Nanobody design against a diatom prefoldin subunit 2

Target, prefoldin subunit 2 from Bacillariophyta (possibly a single domain): MATTAVPQAVAQKYRELTQDCQQLMSKIAELETDRNEHKLVEETLEPLDPDRRAFRLVGGVLVERTVKEVLPSVRTNRENMEKVIGNLTERLNTKQKETAEFRKKHNLVEGKDPRT

Starting nanobody: DVQLVESGGGSVQAGGSLRLSCAASGKTSSIKAMGWFRQAPGKEREGVAAGNRYLDDTYYADSVKGRFTVSLDNAENTVYLQMNSLKPEDTALYYCAASTWFGDDPLDPEGYAYWGQGTQVTVSS

The predicted pose of the binder on its target:
Amino acid sequence: MATTAVPQAVAQKYRELTQDCQQLMSKIAELETDRNEHKLVEETLEPLDPDRRAFRLVGGVLVERTVKEVLPSVRTNRENMEKVIGNLTERLNTKQKETAEFRKKHNLVEGKDPRT
Amino acid sequence: DVQLVESGGGSVQAGGSLRLSCAASGKTSSIKAMGWFRQAPGKEREGVAAGNRYLDDTYYADSVKGRFTVSLDNAENTVYLQMNSLKPEDTALYYCAASTWFGDDPLDPEGYAYWGQGTQVTVSS
């Protein structure tokens, strides 16, 4: 193999691209966990009597509400999390393509630090 | 819980600039959005600018578009408001706010659970 060192700017850009992908994947996983928890709450509340007691945490204080007051908020938050997850997933796909193109252009090896 | 501390308020002549900052502490990993709100005497609190912690999207009231810039530093749990070309109409108590949820309207104060004490911005003509 040629002993040509990878230029420092190329190595740094590649690290930035791979770190961006890792950060996006981590954000998606975090939100997917939170979204699933909200979905479970939503499914638990949905069959209940709308006037039944439910509690909401507001600024560290447990505030008594009813199912009809809480369920729409939980549902809206879960739906909005899904929209954010969708957007992040599109960004991840785009960044992964950019990273693959950069790797090919500079003859880099996937998953290997191109340190100079 | 989350605590918010604003700074950077003050007095400036029309056309001037100010930069507000707001540092969050406590359970900051739960924050989904941060924003800036303002309340002038005798008026209701209104949304000024807000950002999403996970996306680069920013939102602005029509009255401040092109003059104000919101930015979030997730590593420092800090939101900034750069205010340029200030007008006397911008005079208000400015509040930092944080939400643990993604609301439908990033500039709706009802979507925010945590609030700072406010920092006064006064713009003289």

The site was mostly helical, with a hydrophobic patch (target Leu31, Met81, Val84, Leu88) among polar and charged residues. Binder Tyr54 and Leu55 in CDR2 and Phe102 in CDR3 lay against this patch, while binder Lys32 in CDR1 formed a salt bridge with target Asp34. Numbering is sequential along each chain rather than by an antibody scheme.

All structures, and all verdicts on whether a replacement strengthened, weakened or maintained binding, came from computation rather than measurement. Each candidate carried replacements in the binder and was compared with the reference, the best design up to that point.

1. Asp57Tyr with Phe102Tyr made predicted affinity fall steeply. Binder Phe102 had nestled against target Leu31, Met81 and Val84, with backbone hydrogen bonds to Asn77 and Asn80, whereas binder Asp57 only grazed target Arg91. The candidate could not be placed reliably. A hydroxyl may be costly to bury in that patch, though the replacements were not separated.

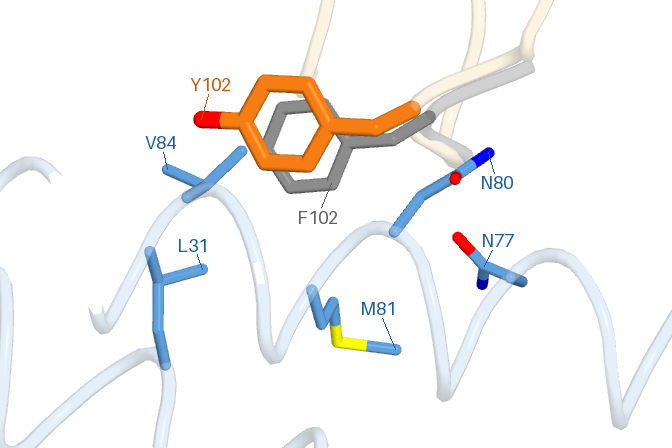
Phe102Tyr overlaid on the reference pose, with the old side chain gray, the new one orange, and target Leu31, Asn77, Asn80, Met81 and Val84 blue. Dashes in these pictures mark polar contacts in a single prediction; the text goes by what most predictions agree on, which may be fewer bonds.

2. With Asp56Ala and Phe102Pro, the nanobody was far less likely to bind, by the model, and no dependable complex emerged. Alanine could not keep binder Asp56's salt bridge to target Arg91. Proline removed the aromatic ring and may have distorted the backbone that bonded to target Asn77 and Asn80.

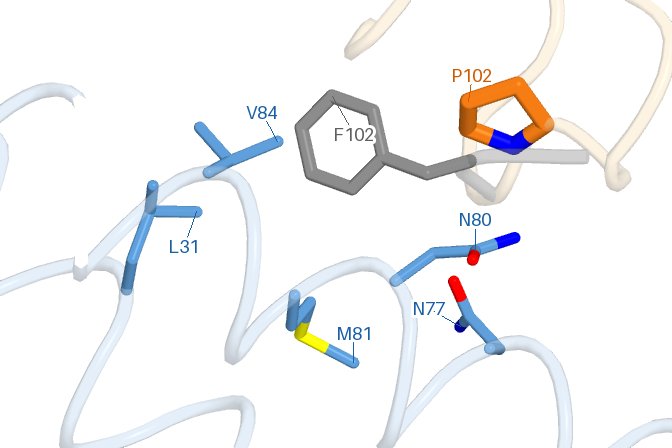
Phe102Pro overlaid on the reference pose, near target Leu31, Met81 and Val84.

3. Tyr54His, Leu55Ile and Tyr114His together lowered predicted affinity. Binder Tyr54 had lain along target Lys27, Glu30 and Leu31, hydrogen bonding to the glutamate. Binder Leu55 had met target Val84, Asn87, Leu88 and Arg91, and binder Tyr114 had rested on target Gly59. The new arrangement was uncertain, but smaller, more polar rings and altered branching plausibly fitted less well.

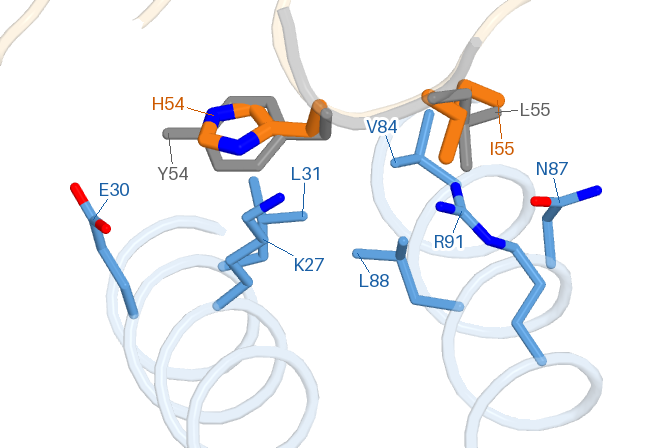
Tyr54His and Leu55Ile beside target Lys27, Glu30, Leu31, Val84 and Leu88.

4. Ser30Arg, Arg53Asn and Asp56Gly raised predicted affinity, and this candidate became the reference. Binder position 30 still lacked a stable contact, and position 53 still brushed target Lys27. The salt bridge to target Arg91 disappeared, but binder Leu55 gained a backbone hydrogen bond to that arginine, and binder Tyr54 traded packing against target Glu30 for Leu88. Glycine's flexibility may have let CDR2 settle differently.

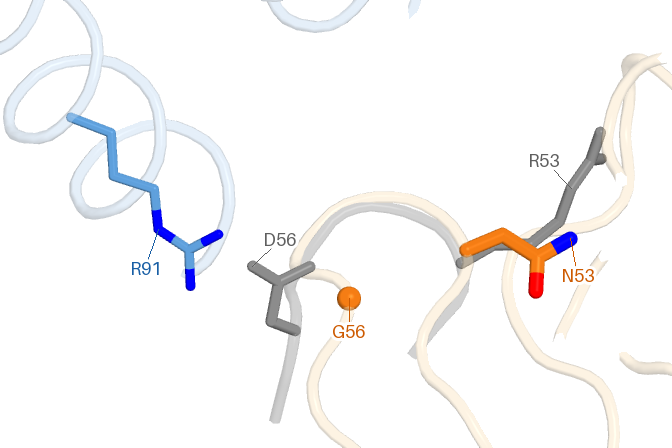
Arg53Asn and Asp56Gly, shown with target Arg91.

5. Arg30Gly plus Glu110Lys made binding more likely, by the model, and both were carried forward. Neither position held a lasting contact before or after, although binder Lys32 shifted its packing from target Leu31 to Met81. The contacts did not clearly explain the gain.

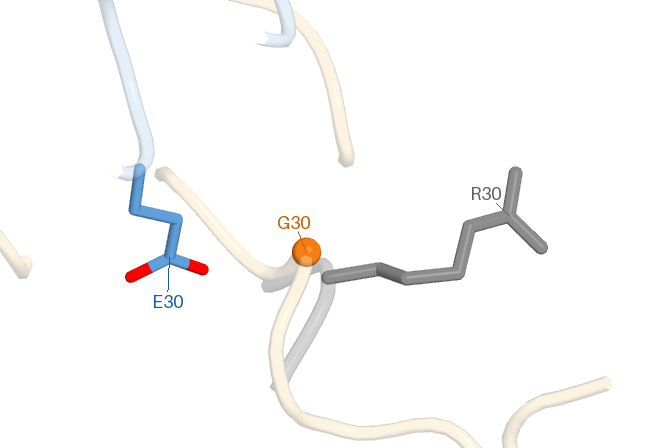
Arg30Gly in the binder, shown with target Glu30.

6. For Gly30Arg, Asp57Glu and Gly103Thr, predicted affinity fell. Binder Arg30 now formed salt bridges with target Asp34 and Glu37, while binder positions 57 and 103 lost faint contacts with target Arg91 and Asn80, respectively. Binder Lys32 moved back from target Met81 to Leu31. Salt bridges must repay the cost of shedding water, so the new ones may have added little.

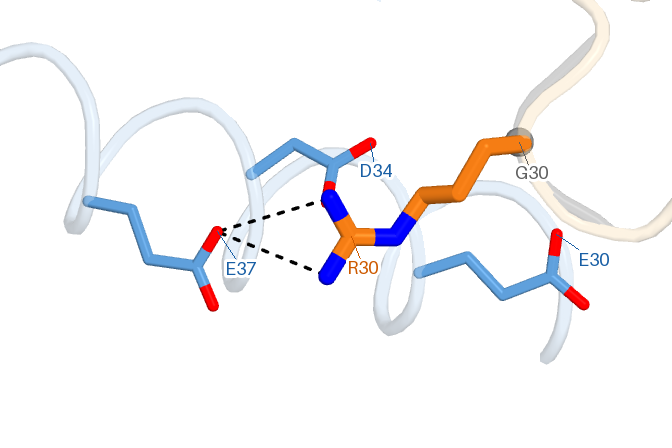
Gly30Arg with target Glu30, Asp34 and Glu37.

7. Tyr54Phe and Phe102Tyr brought a large drop in predicted affinity, leaving no trustworthy binding geometry. Binder position 54 lost the hydroxyl suited to bonding with target Glu30, while position 102 gained one where its ring had faced hydrophobic side chains. Sharing Phe102Tyr with candidate 1 made that replacement a suspect, without isolating it.

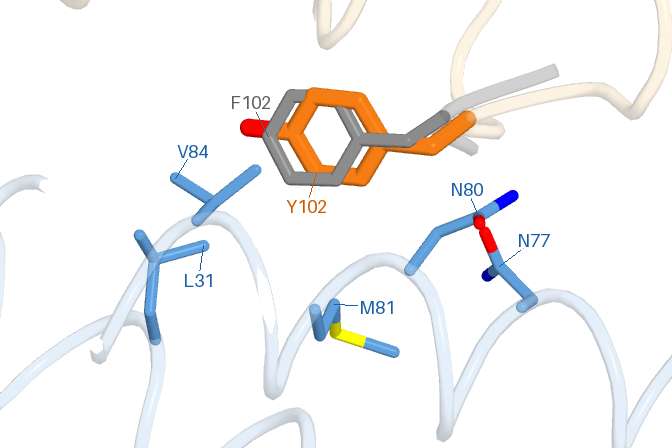
Phe102Tyr among target Leu31, Asn77, Asn80, Met81 and Val84.

8. The candidate with Trp101Gln, Phe102Ser and Gly103Leu was much less likely to bind, by the model. Binder Trp101 had leaned on target Arg56, Ser73 and Asn77, next to binder Phe102 on the hydrophobic patch. The new contacts could not be established, but removing both rings probably stripped CDR3 of much of its packing surface.

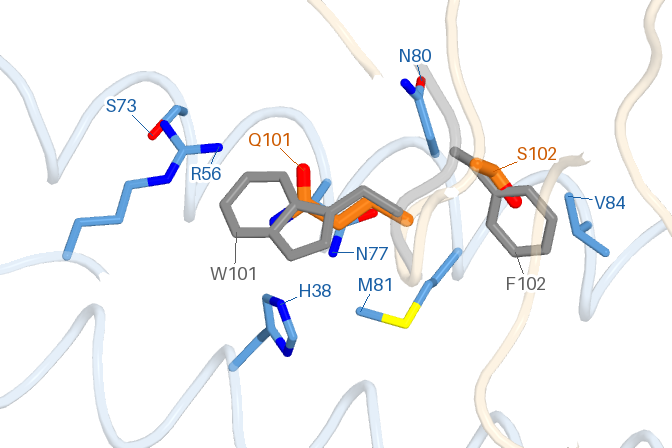
Phe102Ser and Trp101Gln overlaid on the reference pose, with target Arg56, Ser73, Asn77, Met81 and Val84.

9. After Ser29Gly and Phe102Leu, predicted affinity fell sharply. Binder position 29 skimmed target Glu30 as before. Binder Leu102 kept the backbone hydrogen bonds and the packing against target Asn80 and Met81, but no longer reached Leu31 or Val84. Although binder Lys32 picked up target Leu31, the result suggested that hydrophobicity alone could not replace the ring's breadth.

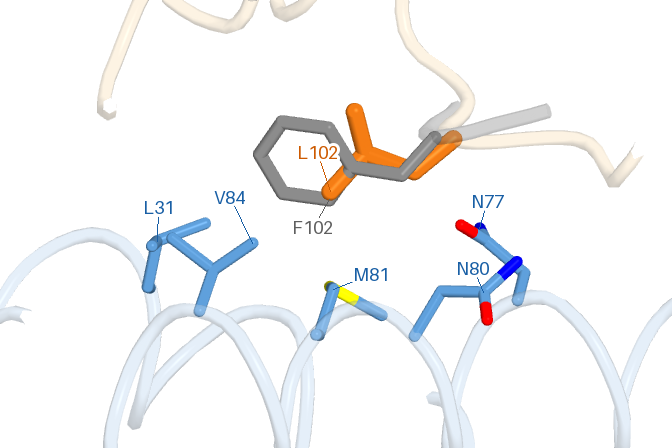
Phe102Leu with target Leu31, Asn77, Asn80, Met81 and Val84.

10. Trp101Asn with Asp104Thr left predicted affinity about level, and the reference was kept. Binder Asn101 touched and hydrogen bonded to target Asn77, giving up Arg56 and Ser73. The hydrogen bonds from binder position 104 to target Asn80 and from binder Phe102 to target Asn77 also vanished. Either these contacts mattered little or the new bond compensated.

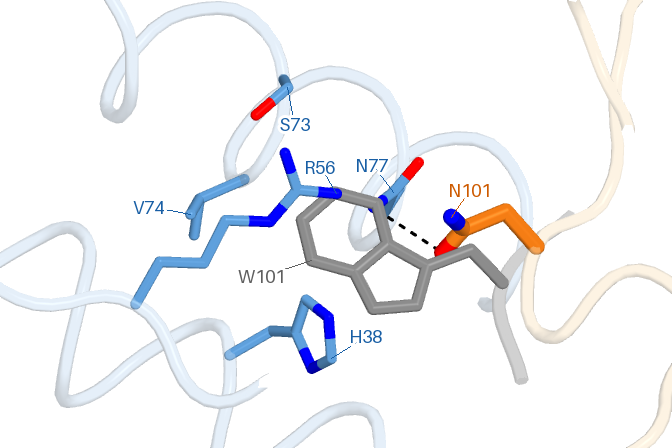
Trp101Asn with target His38, Arg56, Ser73, Val74 and Asn77.

11. Ser29Ala and Gly30Asp made binding less likely, by the model. Binder position 29 lost its light touch on target Glu30, neither new residue engaged the target steadily, and binder Lys32 exchanged target Met81 for Leu31. An aspartate near this acidic stretch of the target may have been repelled, though no contact showed it.

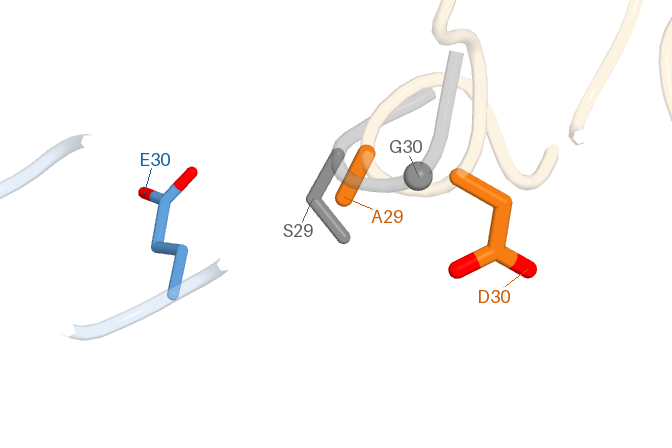
Ser29Ala and Gly30Asp in the binder, shown with target Glu30.

12. With Leu55His, Asp57Tyr and Ala113Pro, predicted affinity dropped far below that of the reference, and the binding mode was unresolved. Binder Asp57 and Ala113 had been marginal to the interface, whereas binder Leu55 had sat against target Val84, Asn87, Leu88 and Arg91. A polar ring there was a plausible cause, as was proline reshaping CDR3.

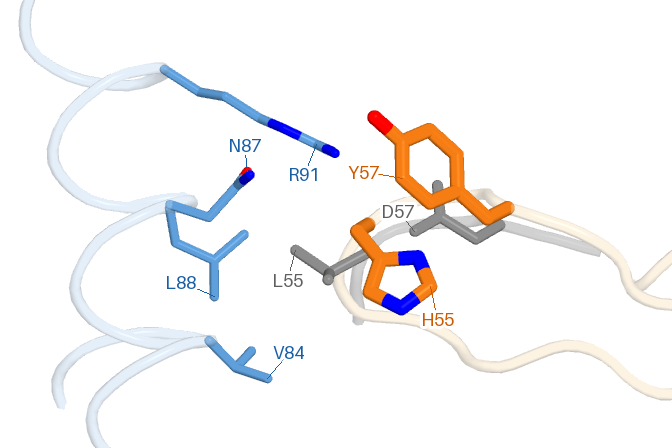
Leu55His and Asp57Tyr overlaid on the reference pose, with target Val84, Asn87, Leu88 and Arg91.

13. Ser29Val, Asn53Lys and Tyr54Lys left the nanobody far less likely to bind, by the model, which found no convincing placement. Of these binder residues, only Tyr54 had been firmly engaged, contacting target Lys27, Glu30, Leu31 and Leu88. Lysine probably could not match its flat packing surface, and the added positive charges may have repelled target Lys27.

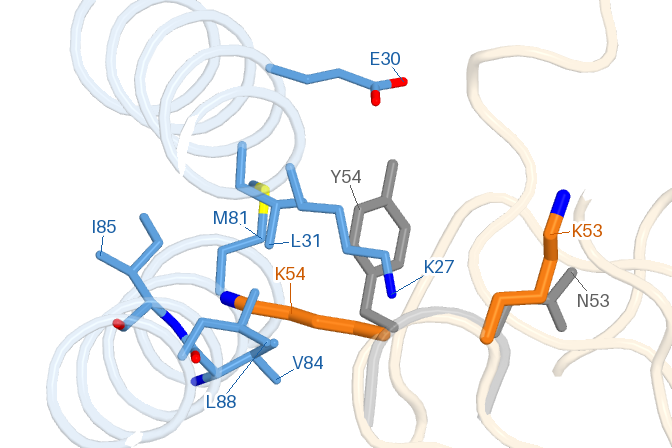
Tyr54Lys and Asn53Lys overlaid on the reference pose, with target Lys27, Glu30, Leu31 and Leu88.

14. Leu55Val and Phe102Val cut predicted affinity heavily. Both original side chains had converged on target Val84 and its neighbours. No reliable complex was obtained, but the valines, though hydrophobic, were presumably too short to cover that surface.

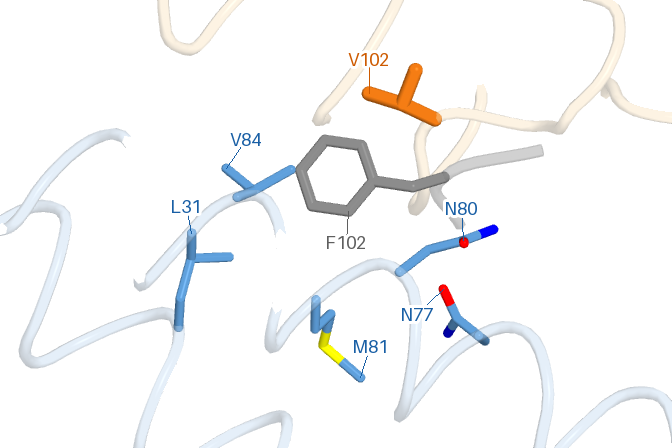
Phe102Val overlaid on the reference pose, near target Leu31, Met81 and Val84.

15. Pairing Leu55Asp with Gly103Leu produced a steep fall in predicted affinity, and the nanobody's position became uncertain. Aspartate put a charge where binder Leu55 had covered target Val84 and Leu88, a likely penalty despite nearby target Arg91. Leucine may also have crowded CDR3 where binder Gly103 had just reached target Asn80.

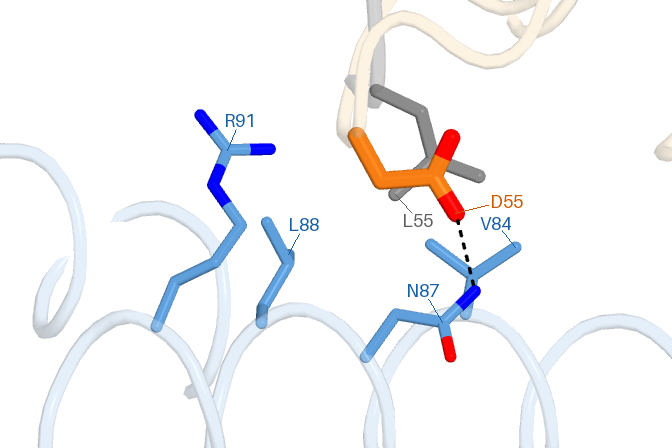
Leu55Asp with target Val84, Asn87, Leu88 and Arg91.

16. With Ala33Tyr and Asp57Glu, predicted affinity rose, and the candidate became the reference. Binder position 33 had no persistent target contact in either form, position 57 lost its glancing contact with target Arg91, and binder Lys32 added target Leu31 while keeping Met81. Binder Tyr33 may have helped position the adjacent lysine, but its effect was not isolated.

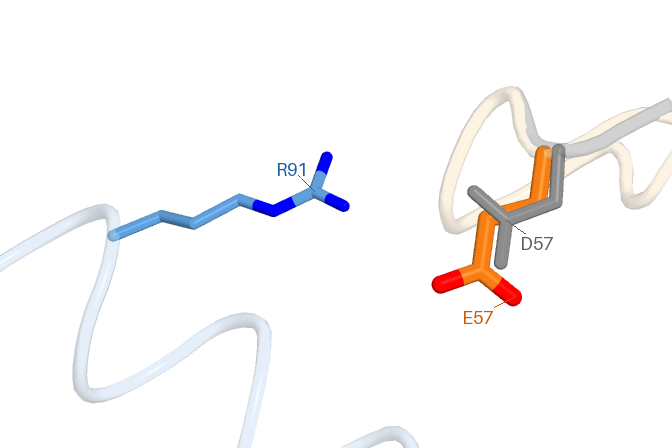
Asp57Glu, shown with target Arg91.

Candidate 16 was the best design overall: DVQLVESGGGSVQAGGSLRLSCAASGKTSGIKYMGWFRQAPGKEREGVAAGNNYLGETYYADSVKGRFTVSLDNAENTVYLQMNSLKPEDTALYYCAASTWFGDDPLDPKGYAYWGQGTQVTVSS

It differed from the start by Ser30Gly, Ala33Tyr, Arg53Asn, Asp56Gly, Asp57Glu and Glu110Lys. It was far more likely to bind than the starting nanobody, by the model, although confidence in its predicted interface was only moderate.

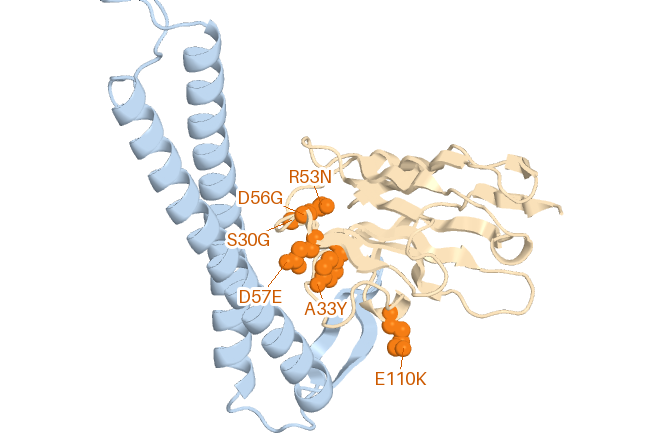
The whole final complex, with the target pale blue, the binder pale orange and side chains differing from the start as orange spheres.

The predictions favor a binder that covers the target's hydrophobic patch with closely fitting side chains. That means phenylalanine at binder position 102, against target Met81 and Val84, with backbone hydrogen bonds to Asn77 and Asn80. It also means leucine at binder position 55, against target Val84 and Leu88, and tyrosine at binder position 54, spanning target Lys27, Leu31 and Leu88 while bonding to Glu30. Every candidate that altered these positions fared worse, though always with other replacements present. Binder Lys32, never replaced, paired with target Asp34, while binder Trp101 and Asp104 tolerated a joint change to asparagine and threonine.

The predicted gains came from combined replacements around this core, at positions left with little or no direct contact. The predictions argue against shortening the core side chains, adding charge to them or putting a hydroxyl on binder Phe102, and against assuming that extra salt bridges at the rim will improve a design.